Walking an antibody Fv across a cupin domain, one candidate at a time

The target is a cupin type-2 domain-containing protein from Actinomycetes, and the binder is an antibody Fv, with its heavy chain marked H: and its light chain marked L:. Each effect on binding reported here comes from a computed score of the interface rather than a lab test, and the structures are computed models too.

Target sequence: MPTIASSATRRFELHGSVFTSYVSPTTSASTELCGWMLEVAPNTPGAEHAVSNEEMLLVLSGRLTVHIDGVSTTLGPGDVAQVPAGSNFRVHTEIDPARVWVATTVGLSAELPDGSTLTPPWAR
Starting design: VH: EVQLVESGGGLIQPGGSLRLSCAASGLTVSKHHMHWVRQAPGKGLEWVSVLHVEGDTYYADSVKGRFTISRNNSKNTLYLQMNSLRAEDTAIYYCARDKLGSFLSWGQGTLVTVSS VL: DIQMTQSPSSVSASVGDRVTITCRASQGIGSQLAWYQQKPGKAPQLLIYAIKRLNSGVPPRFSGSGSGTDFTLTITSLQPEDFASYYCQQSYSYKSATFGGGTKVEIK

Co-folded model of the target and the binder:
């Protein structure tokens, strides 16, 4: 049965936040799902972006403010944000960092505010 | 304003080769996934190929091994090299800019006719 | 390969009519479905992406719905400029895309 030890993950940093890939085509030979741990740096403005695939964000620790299509909500541990495909969203924390489990599907790409495409390496 | 202009189409015999060009303005080709889509006369749309921003390429089974998608970033131009052309490759060829898996901006197309 | 079966292949309708076009995928495609309009002699134009999101400038009489394998484009009040061919497209695998066979909408 396939299991992914934390020692077999891939770590990426972007703008002070840390993405630890557990499930993706490269990390685990996944064909359908992707999953990573996101550690959101405190006091860092989140970059707004649109996503091609639906995403789920489960807050594991800290408090996370999510902005989805112009609506802002603050989440604590155990709360989930469901980001519809095509939605614009960003996240941020204020004082404390947040740890968030993110799940989506293979092939995720993001559209940045200037219209350009980002292909997240933690999802590939 | 985004414009995509295809060129390089024409009449060619079976087994021949052509290179199509898609010159872009108002967008940077290397910042988007870019596609080729074709349409045989009187028929529907058929996806042909994609070049991802990271450089990966993918092809429809019907053209795999015969067609190559590429770009020249300094010329801001996408290409489709078509080899071993067949009658069934006869179509209008469009280039298109990806938006979250859909095709937001399209060129006007260039006609390729493969006939003896 | 994911096949997209689009129906009907053609429809004749009057201005003001409600038109419904369906598209069925051979497997689940998540939210990775788009709709295009193509007028004769022109390139296709994006109408809808991510099942139901209208592209900029698309009139609200167009709507998309569905999930899993079954998807629908609806025009709630057909206008003269809406006669065209319509195509669905899936991009579930980021390595490929597939179009439906198309639907020609003719205005009586």
């Amino acid at each position: 049965m396939p299991t992914i030890a934390s020692s077999a993950t891939r770590r990426f940093e972007l703008h002070g936040s840390v993405f630890t890939s557990y499930v993706s085509p490269t990390t685990s030979a996944s064909t359908e799902l992707c999953g990573w741990m996101l550690e959101v740096a405190p006091n860092t403005p989140g970059a707004e972006h649109a996503v091609s695939n639906e995403e789920m964000l489960l807050v594991l620790s800290g408090r996370l403010t999510v902005h989805i299509d112009g609506v802002s909500t603050t989440l604590g541990p155990g709360d989930v944000a469901q980001v519809p495909a095509g939605s614009n969203f960003r996240v941020h924390t204020e004082i404390d960092p947040a740890r968030v489990w993110v799940a989506t599907t293979v092939g995720l790409s993001a559209e940045l505010p200037d219209g350009s495409t980002l292909t997240p390496p933690w999802a590939r | 304003e985004v414009q995509l202009v295809e060129s390089g189409g024409g009449l060619i015999q079976p087994g021949g080769s052509l290179r199509l060009s898609c010159a872009a303005s108002g967008l940077t080709v290397s910042k988007h996934h870019m596609h080729w889509v074709r349409q045989a006369p009187g028929k529907g749309l058929e996806w042909v190929s994609v070049l991802h921003v990271e450089g990966d390429t993918y092809y429809a089974d019907s053209v795999k091994g015969r067609f190559t998608i590429s770009r020249n970033n300094s010329k801001n131009t996408l290409y489709l090299q078509m080899n071993s052309l067949r009658a069934e490759d006869t179509a209008i060829y469009y280039c298109a800019r990806d938006k979250l898996g859909s095709f937001l901006s399209w060129g006007q197309g260039t006609l390729v006719t493969v006939s003896s | 390969d994911i096949q997209m079966t689009q129906s009907p292949s053609s429809v004749s309708a009057s201005v003001g009519d409600r038109v419904t076009i369906t598209c069925r995928a051979s497997q689940g495609i998540g939210s990775q479905l788009a709709w295009y309009q193509q007028k004769p002699g022109k390139a296709p134009q994006l109408l809808i992406y991510a099942i139901k999101r209208l592209n900029s400038g698309v009139p609200p009489r167009f709507s998309g719905s569905g999930s899993g394998t079954d998807f629908t484009l609806t025009i709630t009040s057909l206008q003269p400029e809406d006669f065209a061919s319509y195509y669905c497209q899936q991009s579930y695998s980021y390595k490929s895309a597939t179009f439906g066979g198309g639907t020609k909408v003719e205005i009586k």

Numbering runs sequentially along each chain, so it won't match the usual antibody schemes.

In the starting model, all three heavy-chain loops and all three light-chain loops touched the target. In CDR-H1, H:Lys31, H:His32 and H:His33 lay along target residues Gly115 to Thr117. In CDR-H2, H:Glu54 hydrogen-bonded to target Thr119 and formed a salt bridge with target Arg124. In CDR-H3, H:Lys99 paired with target Glu111, while H:Leu100 sat against target Ala50, Val51, Ser52 and Glu111. On the light chain, L:Gln32 bonded to target Ser52 and Asn53, L:Arg53 reached target Asp69, Ala85, Gly86 and Ser87, and L:Tyr94 covered target Val106, Gly107 and Arg124.

Each candidate below was built on the current lead, which changed only when a candidate was predicted to beat it.

1. This candidate carried H: leucine 100 to isoleucine, L: arginine 53 to tyrosine and L: tyrosine 92 to tryptophan. Under these mutations, the interface with the target was predicted to become weaker, so the starting design stayed the current lead. H:Ile100 kept target Val51, Ser52 and Glu111 and touched Gly86, but lost Ala50. L:Trp92 gained a contact with target Thr105. The largest change was in CDR-L2, where L:Arg53 had held a salt bridge with target Asp69 plus hydrogen bonds to Ser87 and the backbone of Ala85, and L:Tyr53 held no steady contact. Losing a positive charge opposite an aspartate probably hurt, though the three mutations can't be separated.

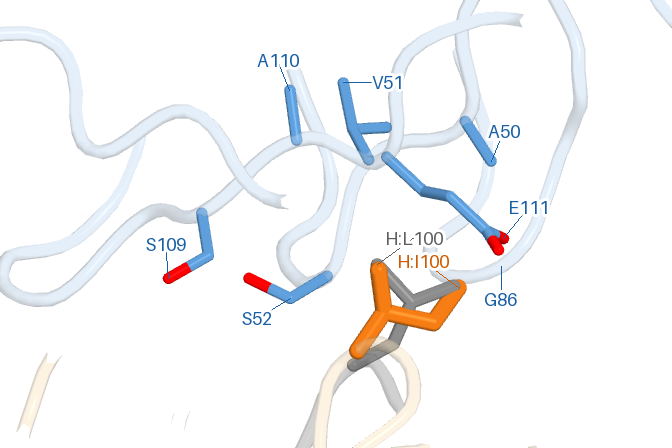
H: leucine 100 to isoleucine, with the old side chain in gray, the new one in orange and target residues including Ala50, Val51, Ser52 and Glu111 in blue. Here and below, any dashes link polar atoms that lie close in one sampled model; the discussion ignores those that don't recur across predictions.

2. Next came H: leucine 100 to phenylalanine, L: arginine 53 to glutamine and L: tyrosine 92 to isoleucine. Binding to the target after these mutations was predicted to be reduced, and the current lead stood. The larger H:Phe100 kept all of leucine's contacts and added target Gly86 and Ala110. L:Gln53 kept only the hydrogen bond to the backbone of target Ala85, and L:Ile92 lost tyrosine's marginal touch on Glu32 and Val106. Glutamine is polar but uncharged, so it could not replace the salt bridge with target Asp69, which may be why the extra contacts at H:100 didn't rescue the candidate.

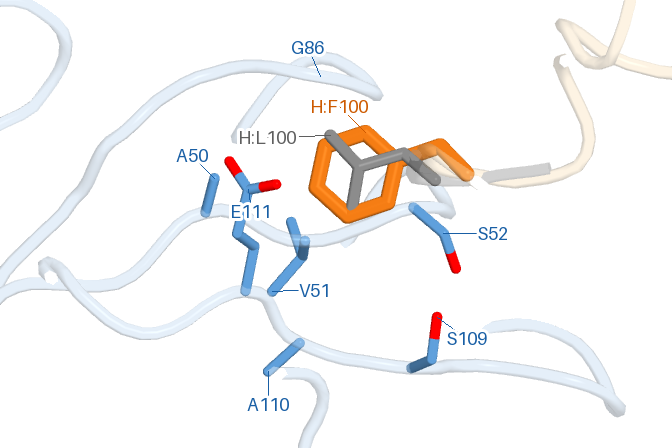
H: leucine 100 to phenylalanine, drawn with target residues including Ala50, Val51, Gly86, Ala110 and Glu111.

3. Three light-chain mutations went in together: L: glutamine 32 to lysine, L: tyrosine 92 to leucine and L: lysine 95 to arginine. After them, the binder was predicted to show parity in affinity with the current lead, which was kept. L:Lys32 held the hydrogen bond to target Asn53 but gave up the one to the backbone of Ser52. L:Leu92 had no steady contact, where tyrosine had made only a slight one. Position L:95 touched nothing steadily before or after. L:Arg53, itself unchanged, lost its hydrogen bond to target Ser87. The contacts show small losses and nothing that clearly offsets them, so they don't fully explain the tie.

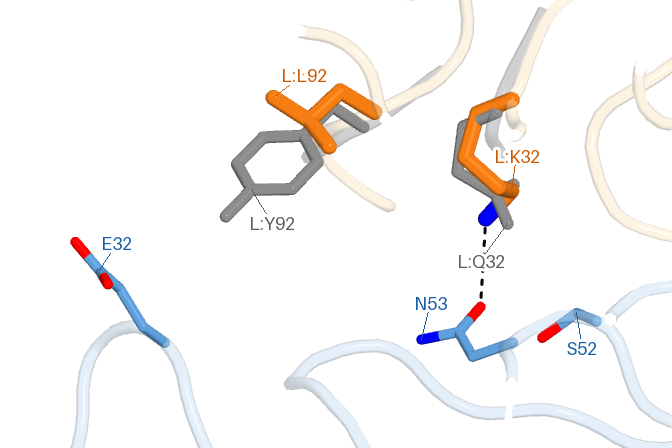
L: glutamine 32 to lysine and L: tyrosine 92 to leucine, drawn with target Glu32, Ser52 and Asn53.

4. A single mutation was tried here, H: lysine 99 to arginine in CDR-H3. With it in place, the binder was predicted to outperform the current lead, and it became the new one. H:Lys99 had formed a salt bridge with target Glu111. H:Arg99 kept that salt bridge and also packed against the same glutamate. Nearby, H:His33 gained a hydrogen bond to target Thr119, and H:Leu100 picked up Ala110 while letting go of Glu111. Arginine keeps the positive charge in a larger side chain, which plausibly suits an acidic residue that can be both paired with and covered.

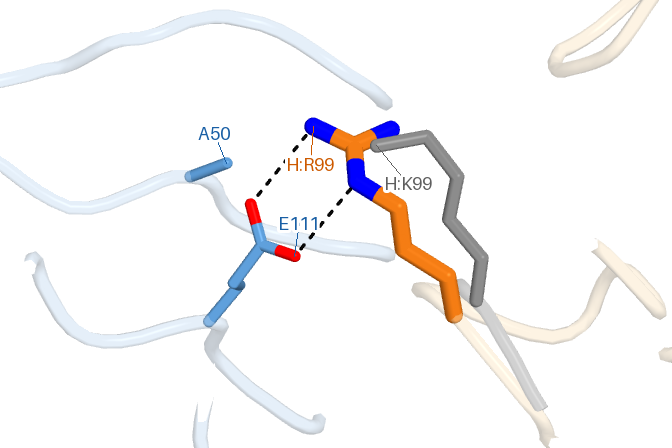
H: lysine 99 to arginine, drawn with target Ala50 and Glu111.

5. This candidate combined H: aspartate 56 to leucine, L: serine 31 to asparagine and L: tyrosine 94 to arginine. Taken together, the mutations appeared to disfavor binding, with a large predicted loss, and the current lead stayed. H:Asp56 had only grazed target Arg124, and H:Leu56 had no steady contact. L:Asn31 stayed at the fringe, near target Ser52, Glu54 and Ala85. L:Tyr94 had packed on target Val106, Gly107 and Arg124, while L:Arg94 kept only Gly107. A likely contributor is charge, since arginine at L:94 puts a positive side chain in the neighborhood of the target's own arginine.

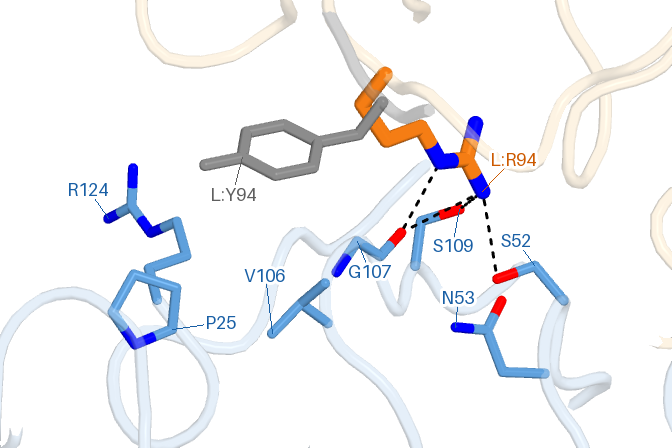
L: tyrosine 94 to arginine, drawn with target residues including Val106, Gly107 and Arg124.

6. The same loop, CDR-L3, then took L: tyrosine 92 to lysine, L: tyrosine 94 to aspartate and L: lysine 95 to arginine. It seemed, on the prediction, that this variant would bind the target about as strongly as the current lead, so nothing was carried forward. L:Asp94 lost the packing on target Val106 but kept Gly107 and formed a salt bridge with Arg124. L:Lys92 grazed Val106 much as tyrosine had, and L:95 again had no steady contact. On the heavy chain, H:His33 stopped packing on target Thr117. The new charge pair may have been balanced by the contacts lost.

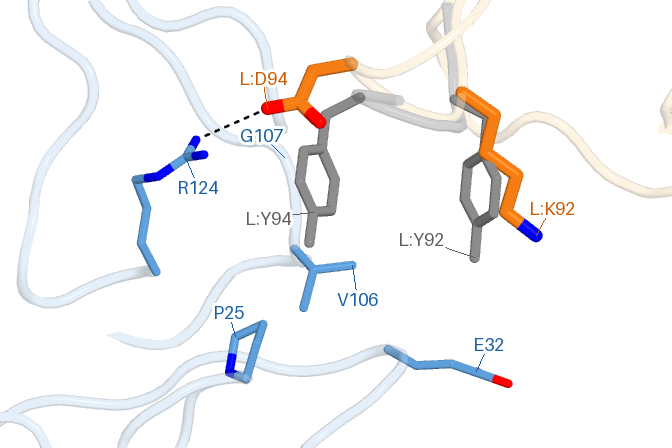
L: tyrosine 94 to aspartate and L: tyrosine 92 to lysine, drawn with target residues including Glu32, Val106, Gly107 and Arg124.

7. Here the set was H: glutamate 54 to tyrosine, H: arginine 99 back to lysine and L: tyrosine 49 to isoleucine. Under these mutations, the interface was predicted to become much weaker, and the current lead held. H:Tyr54 packed on target Thr119 and Arg124 but lost glutamate's hydrogen bond to the first and salt bridge with the second. H:Lys99 kept its salt bridge with Glu111 without arginine's packing. L:Ile49, in the framework, lost a slight touch on Gly86. Replacing a negative side chain beside target Arg124 with a neutral one probably cost something, but the blame can't be divided among the three.

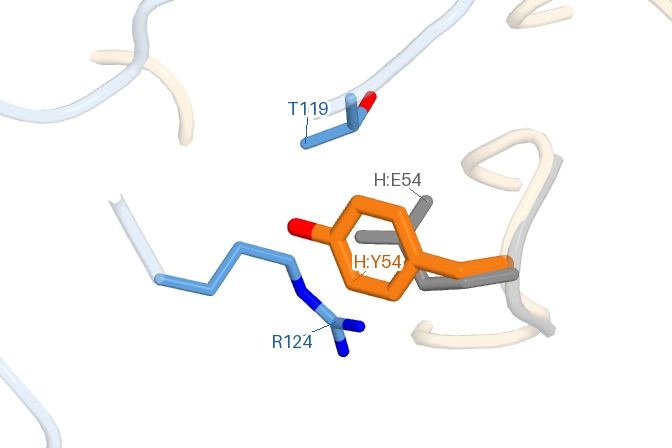
H: glutamate 54 to tyrosine, drawn with target Thr119 and Arg124.

8. This one joined H: histidine 32 to leucine, L: glycine 30 to asparagine and L: tyrosine 92 to lysine. Binding to the target after these mutations was predicted to be improved, and the candidate became the current lead. H:Leu32 made the same marginal contact with target Gly115, Ser116 and Thr117 as histidine had. L:Asn30 packed on Thr105, where glycine had touched nothing steadily. L:Lys92 stayed at the edge, near Val106 and Gly107. Elsewhere, the unchanged H:Arg97 gained a salt bridge with target Glu111 and a hydrogen bond to the backbone of Gly115. Those new contacts may account for the gain, but no single mutation can be credited.

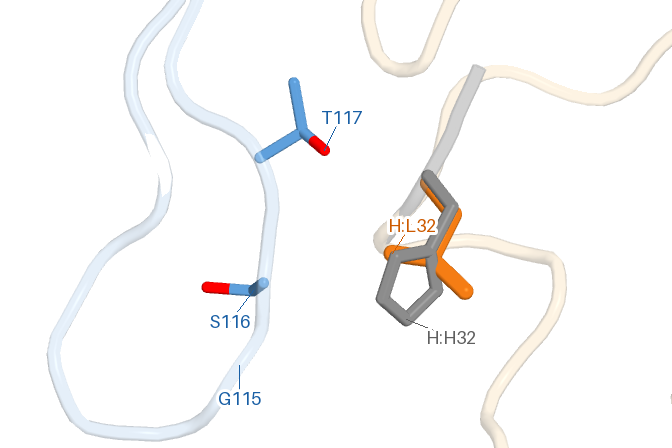
H: histidine 32 to leucine, drawn with target Gly115, Ser116 and Thr117.

9. Position H:54 came up again, this time alone, as H: glutamate 54 to tryptophan. After this mutation, the binder was predicted to show a loss in affinity relative to the current lead, which stayed in place. H:Glu54 had hydrogen-bonded to and packed on target Thr119 and formed a salt bridge with Arg124. H:Trp54 packed on both residues but made neither polar contact. The inference is that aromatic surface here doesn't make up for a lost negative charge facing an arginine. That also fits the tyrosine tried earlier, though tyrosine came with other mutations.

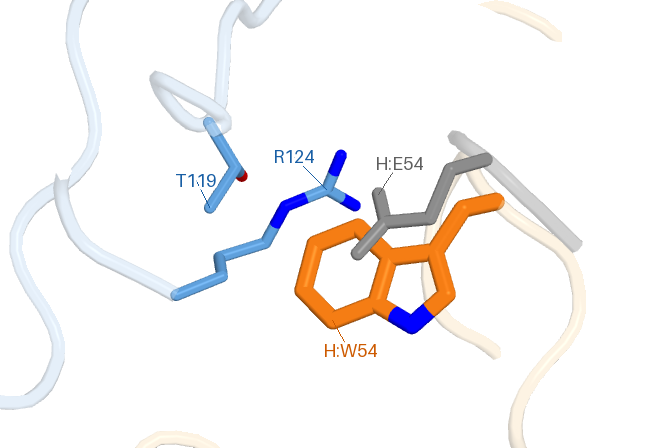
H: glutamate 54 to tryptophan, drawn with target Thr119 and Arg124.

10. Four mutations arrived at once: H: leucine 32 to glutamate, H: leucine 100 to histidine, L: asparagine 30 to aspartate and L: tyrosine 49 to leucine. With them in place, the binder was predicted to underperform the current lead by a wide margin, and the lead was kept. In that lead, H:Leu100 packed on target Ala50, Val51, Ser52 and Ala110, and L:Asn30 packed on Thr105, while H:Leu32 and L:Tyr49 made only slight contacts. The model gave no trustworthy placement for the variant, so its new contacts can't be read. Swapping greasy H:Leu100 for a more polar histidine is one plausible factor among four.

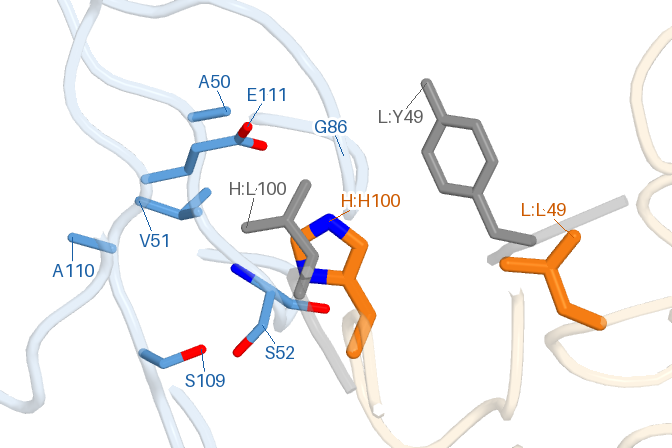
H: leucine 100 to histidine and L: tyrosine 49 to leucine, drawn with target residues including Ala50, Val51, Ser52 and Gly86.

11. Another set of four followed: H: leucine 32 to glutamate, H: arginine 99 to phenylalanine, L: glutamine 32 to glycine and L: tyrosine 49 to asparagine. Taken together, they appeared to disfavor binding strongly in the prediction, and the current lead was unchanged. Before the change, H:Arg99 packed on and paired with target Glu111, and L:Gln32 hydrogen-bonded to Asn53 and the backbone of Ser52. Again the variant's placement was too uncertain to give reliable contacts. Phenylalanine carries no charge to answer Glu111, and glycine has no side chain to reach Asn53, so either could have contributed.

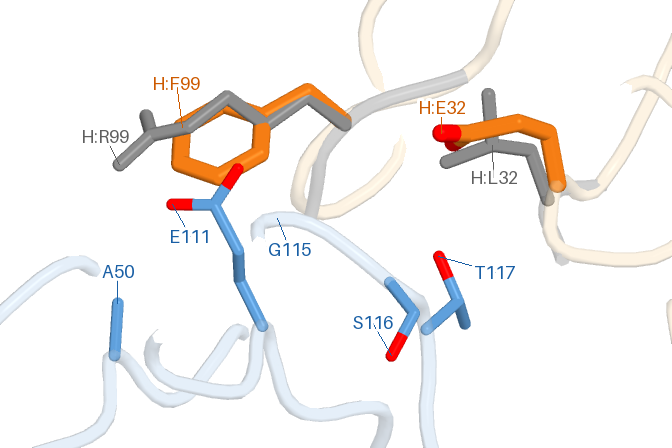
H: arginine 99 to phenylalanine and H: leucine 32 to glutamate, with the variant laid onto the earlier design's pose and target residues including Glu111, Gly115 and Ser116 drawn.

12. This time L: glutamine 32 to lysine was tested by itself. It seemed that the variant would bind the target about as strongly as the current lead, again as a prediction, so the lead stayed. L:Gln32 had hydrogen-bonded to target Asn53 and to the backbone of Ser52. L:Lys32 kept the bond to Asn53 and replaced the other with packing on Ser52. One contact was traded for another on the same two residues, which fits a neutral result.

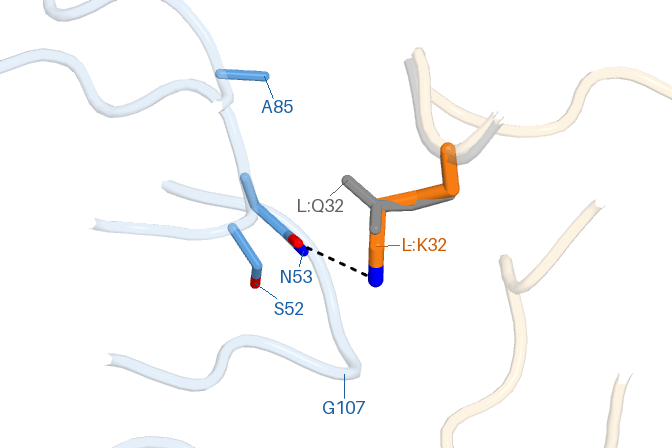
L: glutamine 32 to lysine, drawn with target residues including Ser52 and Asn53.

13. The next candidate combined H: histidine 33 to phenylalanine, L: glutamine 32 to lysine, L: lysine 52 to asparagine and L: tyrosine 94 to aspartate. Under these mutations, the interface was predicted to become stronger, and all four passed into the new current lead. H:Phe33 packed on target Thr117 and Thr119, giving up histidine's hydrogen bond to Thr119. L:Lys32 packed on Ser52 and bonded to Asn53. L:Asp94 kept Gly107 and formed a salt bridge with Arg124, while H:Glu54 lost its own salt bridge with that arginine. L:52 had no steady contact either way. L:Arg53 added packing on Ser87, and H:Leu100 lost Ala110. Opposite charges at L:94 and Arg124 plausibly helped, but the gain belongs to the set.

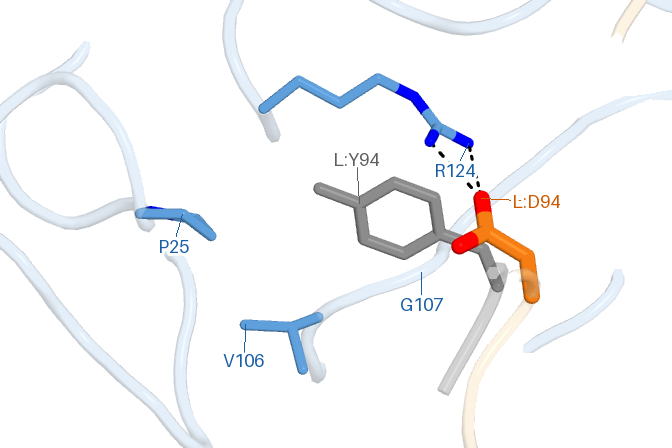
L: tyrosine 94 to aspartate, drawn with target residues including Val106, Gly107 and Arg124.

14. Three positions with heavy contact changed together: H: arginine 99 to tyrosine, H: leucine 100 to asparagine and L: arginine 53 to histidine. Binding to the target after these mutations was predicted to be greatly reduced, and the current lead remained. H:Arg99 had packed on and paired with target Glu111, H:Leu100 had covered Ala50, Val51 and Ser52, and L:Arg53 had linked Asp69, Ala85, Gly86 and Ser87. No dependable pose came out for the variant, so what replaced those contacts is unknown. Tyrosine's lack of a positive charge opposite Glu111 is one likely part of the loss.

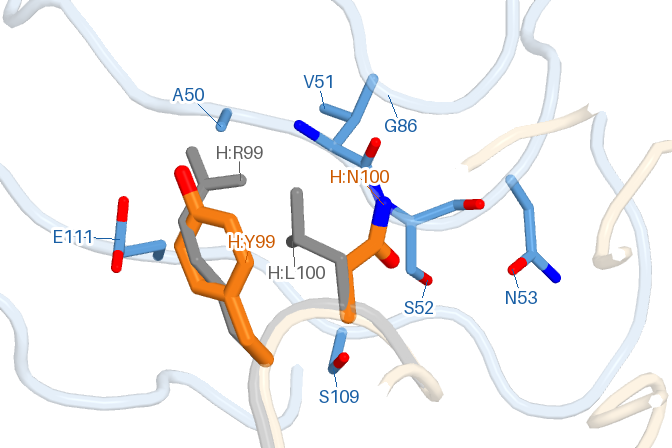
H: leucine 100 to asparagine and H: arginine 99 to tyrosine, with the variant laid onto the earlier design's pose and target residues including Ala50, Val51, Ser52 and Glu111 drawn.

15. A lone mutation in CDR-L1, L: lysine 32 to asparagine, was tried on the current lead. After it, the binder was predicted to show a loss in affinity, and the lead was kept. L:Lys32 had packed on target Ser52 and hydrogen-bonded to Asn53. L:Asn32 kept neither, making a hydrogen bond to the backbone of Ser52 instead. H:Glu54 gained a hydrogen bond to Thr119, which evidently didn't compensate. Asparagine is shorter than lysine or glutamine, both of which bonded to Asn53, so reach may matter here.

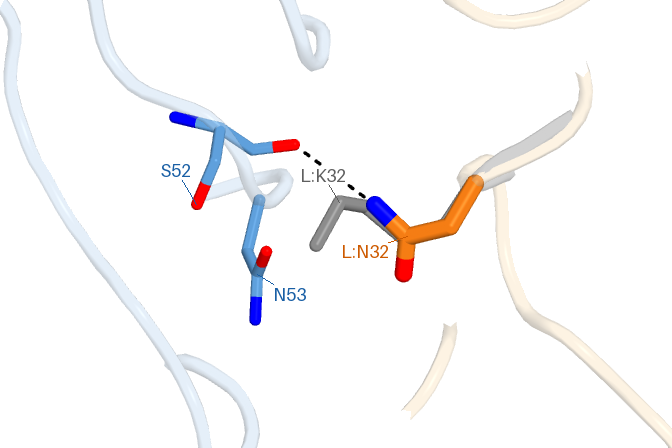
L: lysine 32 to asparagine, drawn with target Ser52 and Asn53.

The overall best was therefore the candidate from paragraph 13, predicted to bind far better than the starting design. It carried H:Leu32, H:Phe33 and H:Arg99, along with L:Asn30, L:Lys32, L:Asn52, L:Lys92 and L:Asp94.

Final design: VH: EVQLVESGGGLIQPGGSLRLSCAASGLTVSKLFMHWVRQAPGKGLEWVSVLHVEGDTYYADSVKGRFTISRNNSKNTLYLQMNSLRAEDTAIYYCARDRLGSFLSWGQGTLVTVSS VL: DIQMTQSPSSVSASVGDRVTITCRASQGINSKLAWYQQKPGKAPQLLIYAINRLNSGVPPRFSGSGSGTDFTLTITSLQPEDFASYYCQQSKSDKSATFGGGTKVEIK

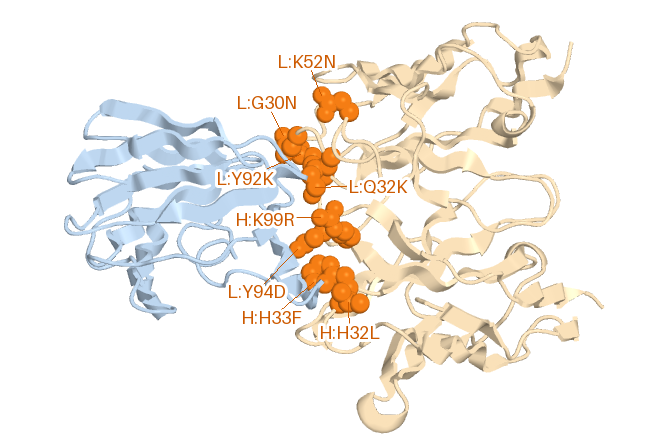
The whole final complex, with the target in pale blue, the binder in pale orange and the side chains that differ from the start shown as orange spheres.

So what does this target want from a binder? The predictions favor matching its charges first. Target Glu111 calls for a positive side chain, and arginine at H:99 is the best supported choice, since it beat lysine on its own. H:Arg97 also pairs with Glu111 in the final model. Target Asp69 is held by L:Arg53, and every candidate that replaced that arginine was predicted to do worse, though always alongside other mutations.

Target Arg124 favors a negative neighbor. Aspartate at L:94 appeared in one neutral set and one improved set, while arginine there appeared in a much weaker one. At H:54, tryptophan alone was predicted to weaken binding, so glutamate is the safer choice, even though its salt bridge is absent from the final model.

The patch around target Ala50, Val51 and Ser52 suits leucine at H:100. Isoleucine, phenylalanine, histidine and asparagine all came in weaker sets, so that lesson is suggestive rather than isolated. At L:32, a side chain long enough to bond to target Asn53 is favored: glutamine and lysine were equivalent, and asparagine was worse. Phenylalanine at H:33 and asparagine at L:30 each arrived in an improved set and remain reasonable but unproven choices.

What the predictions advise against is giving up a charge pair for aromatic packing, placing a positive side chain at L:94 near Arg124, and changing several anchor residues at once.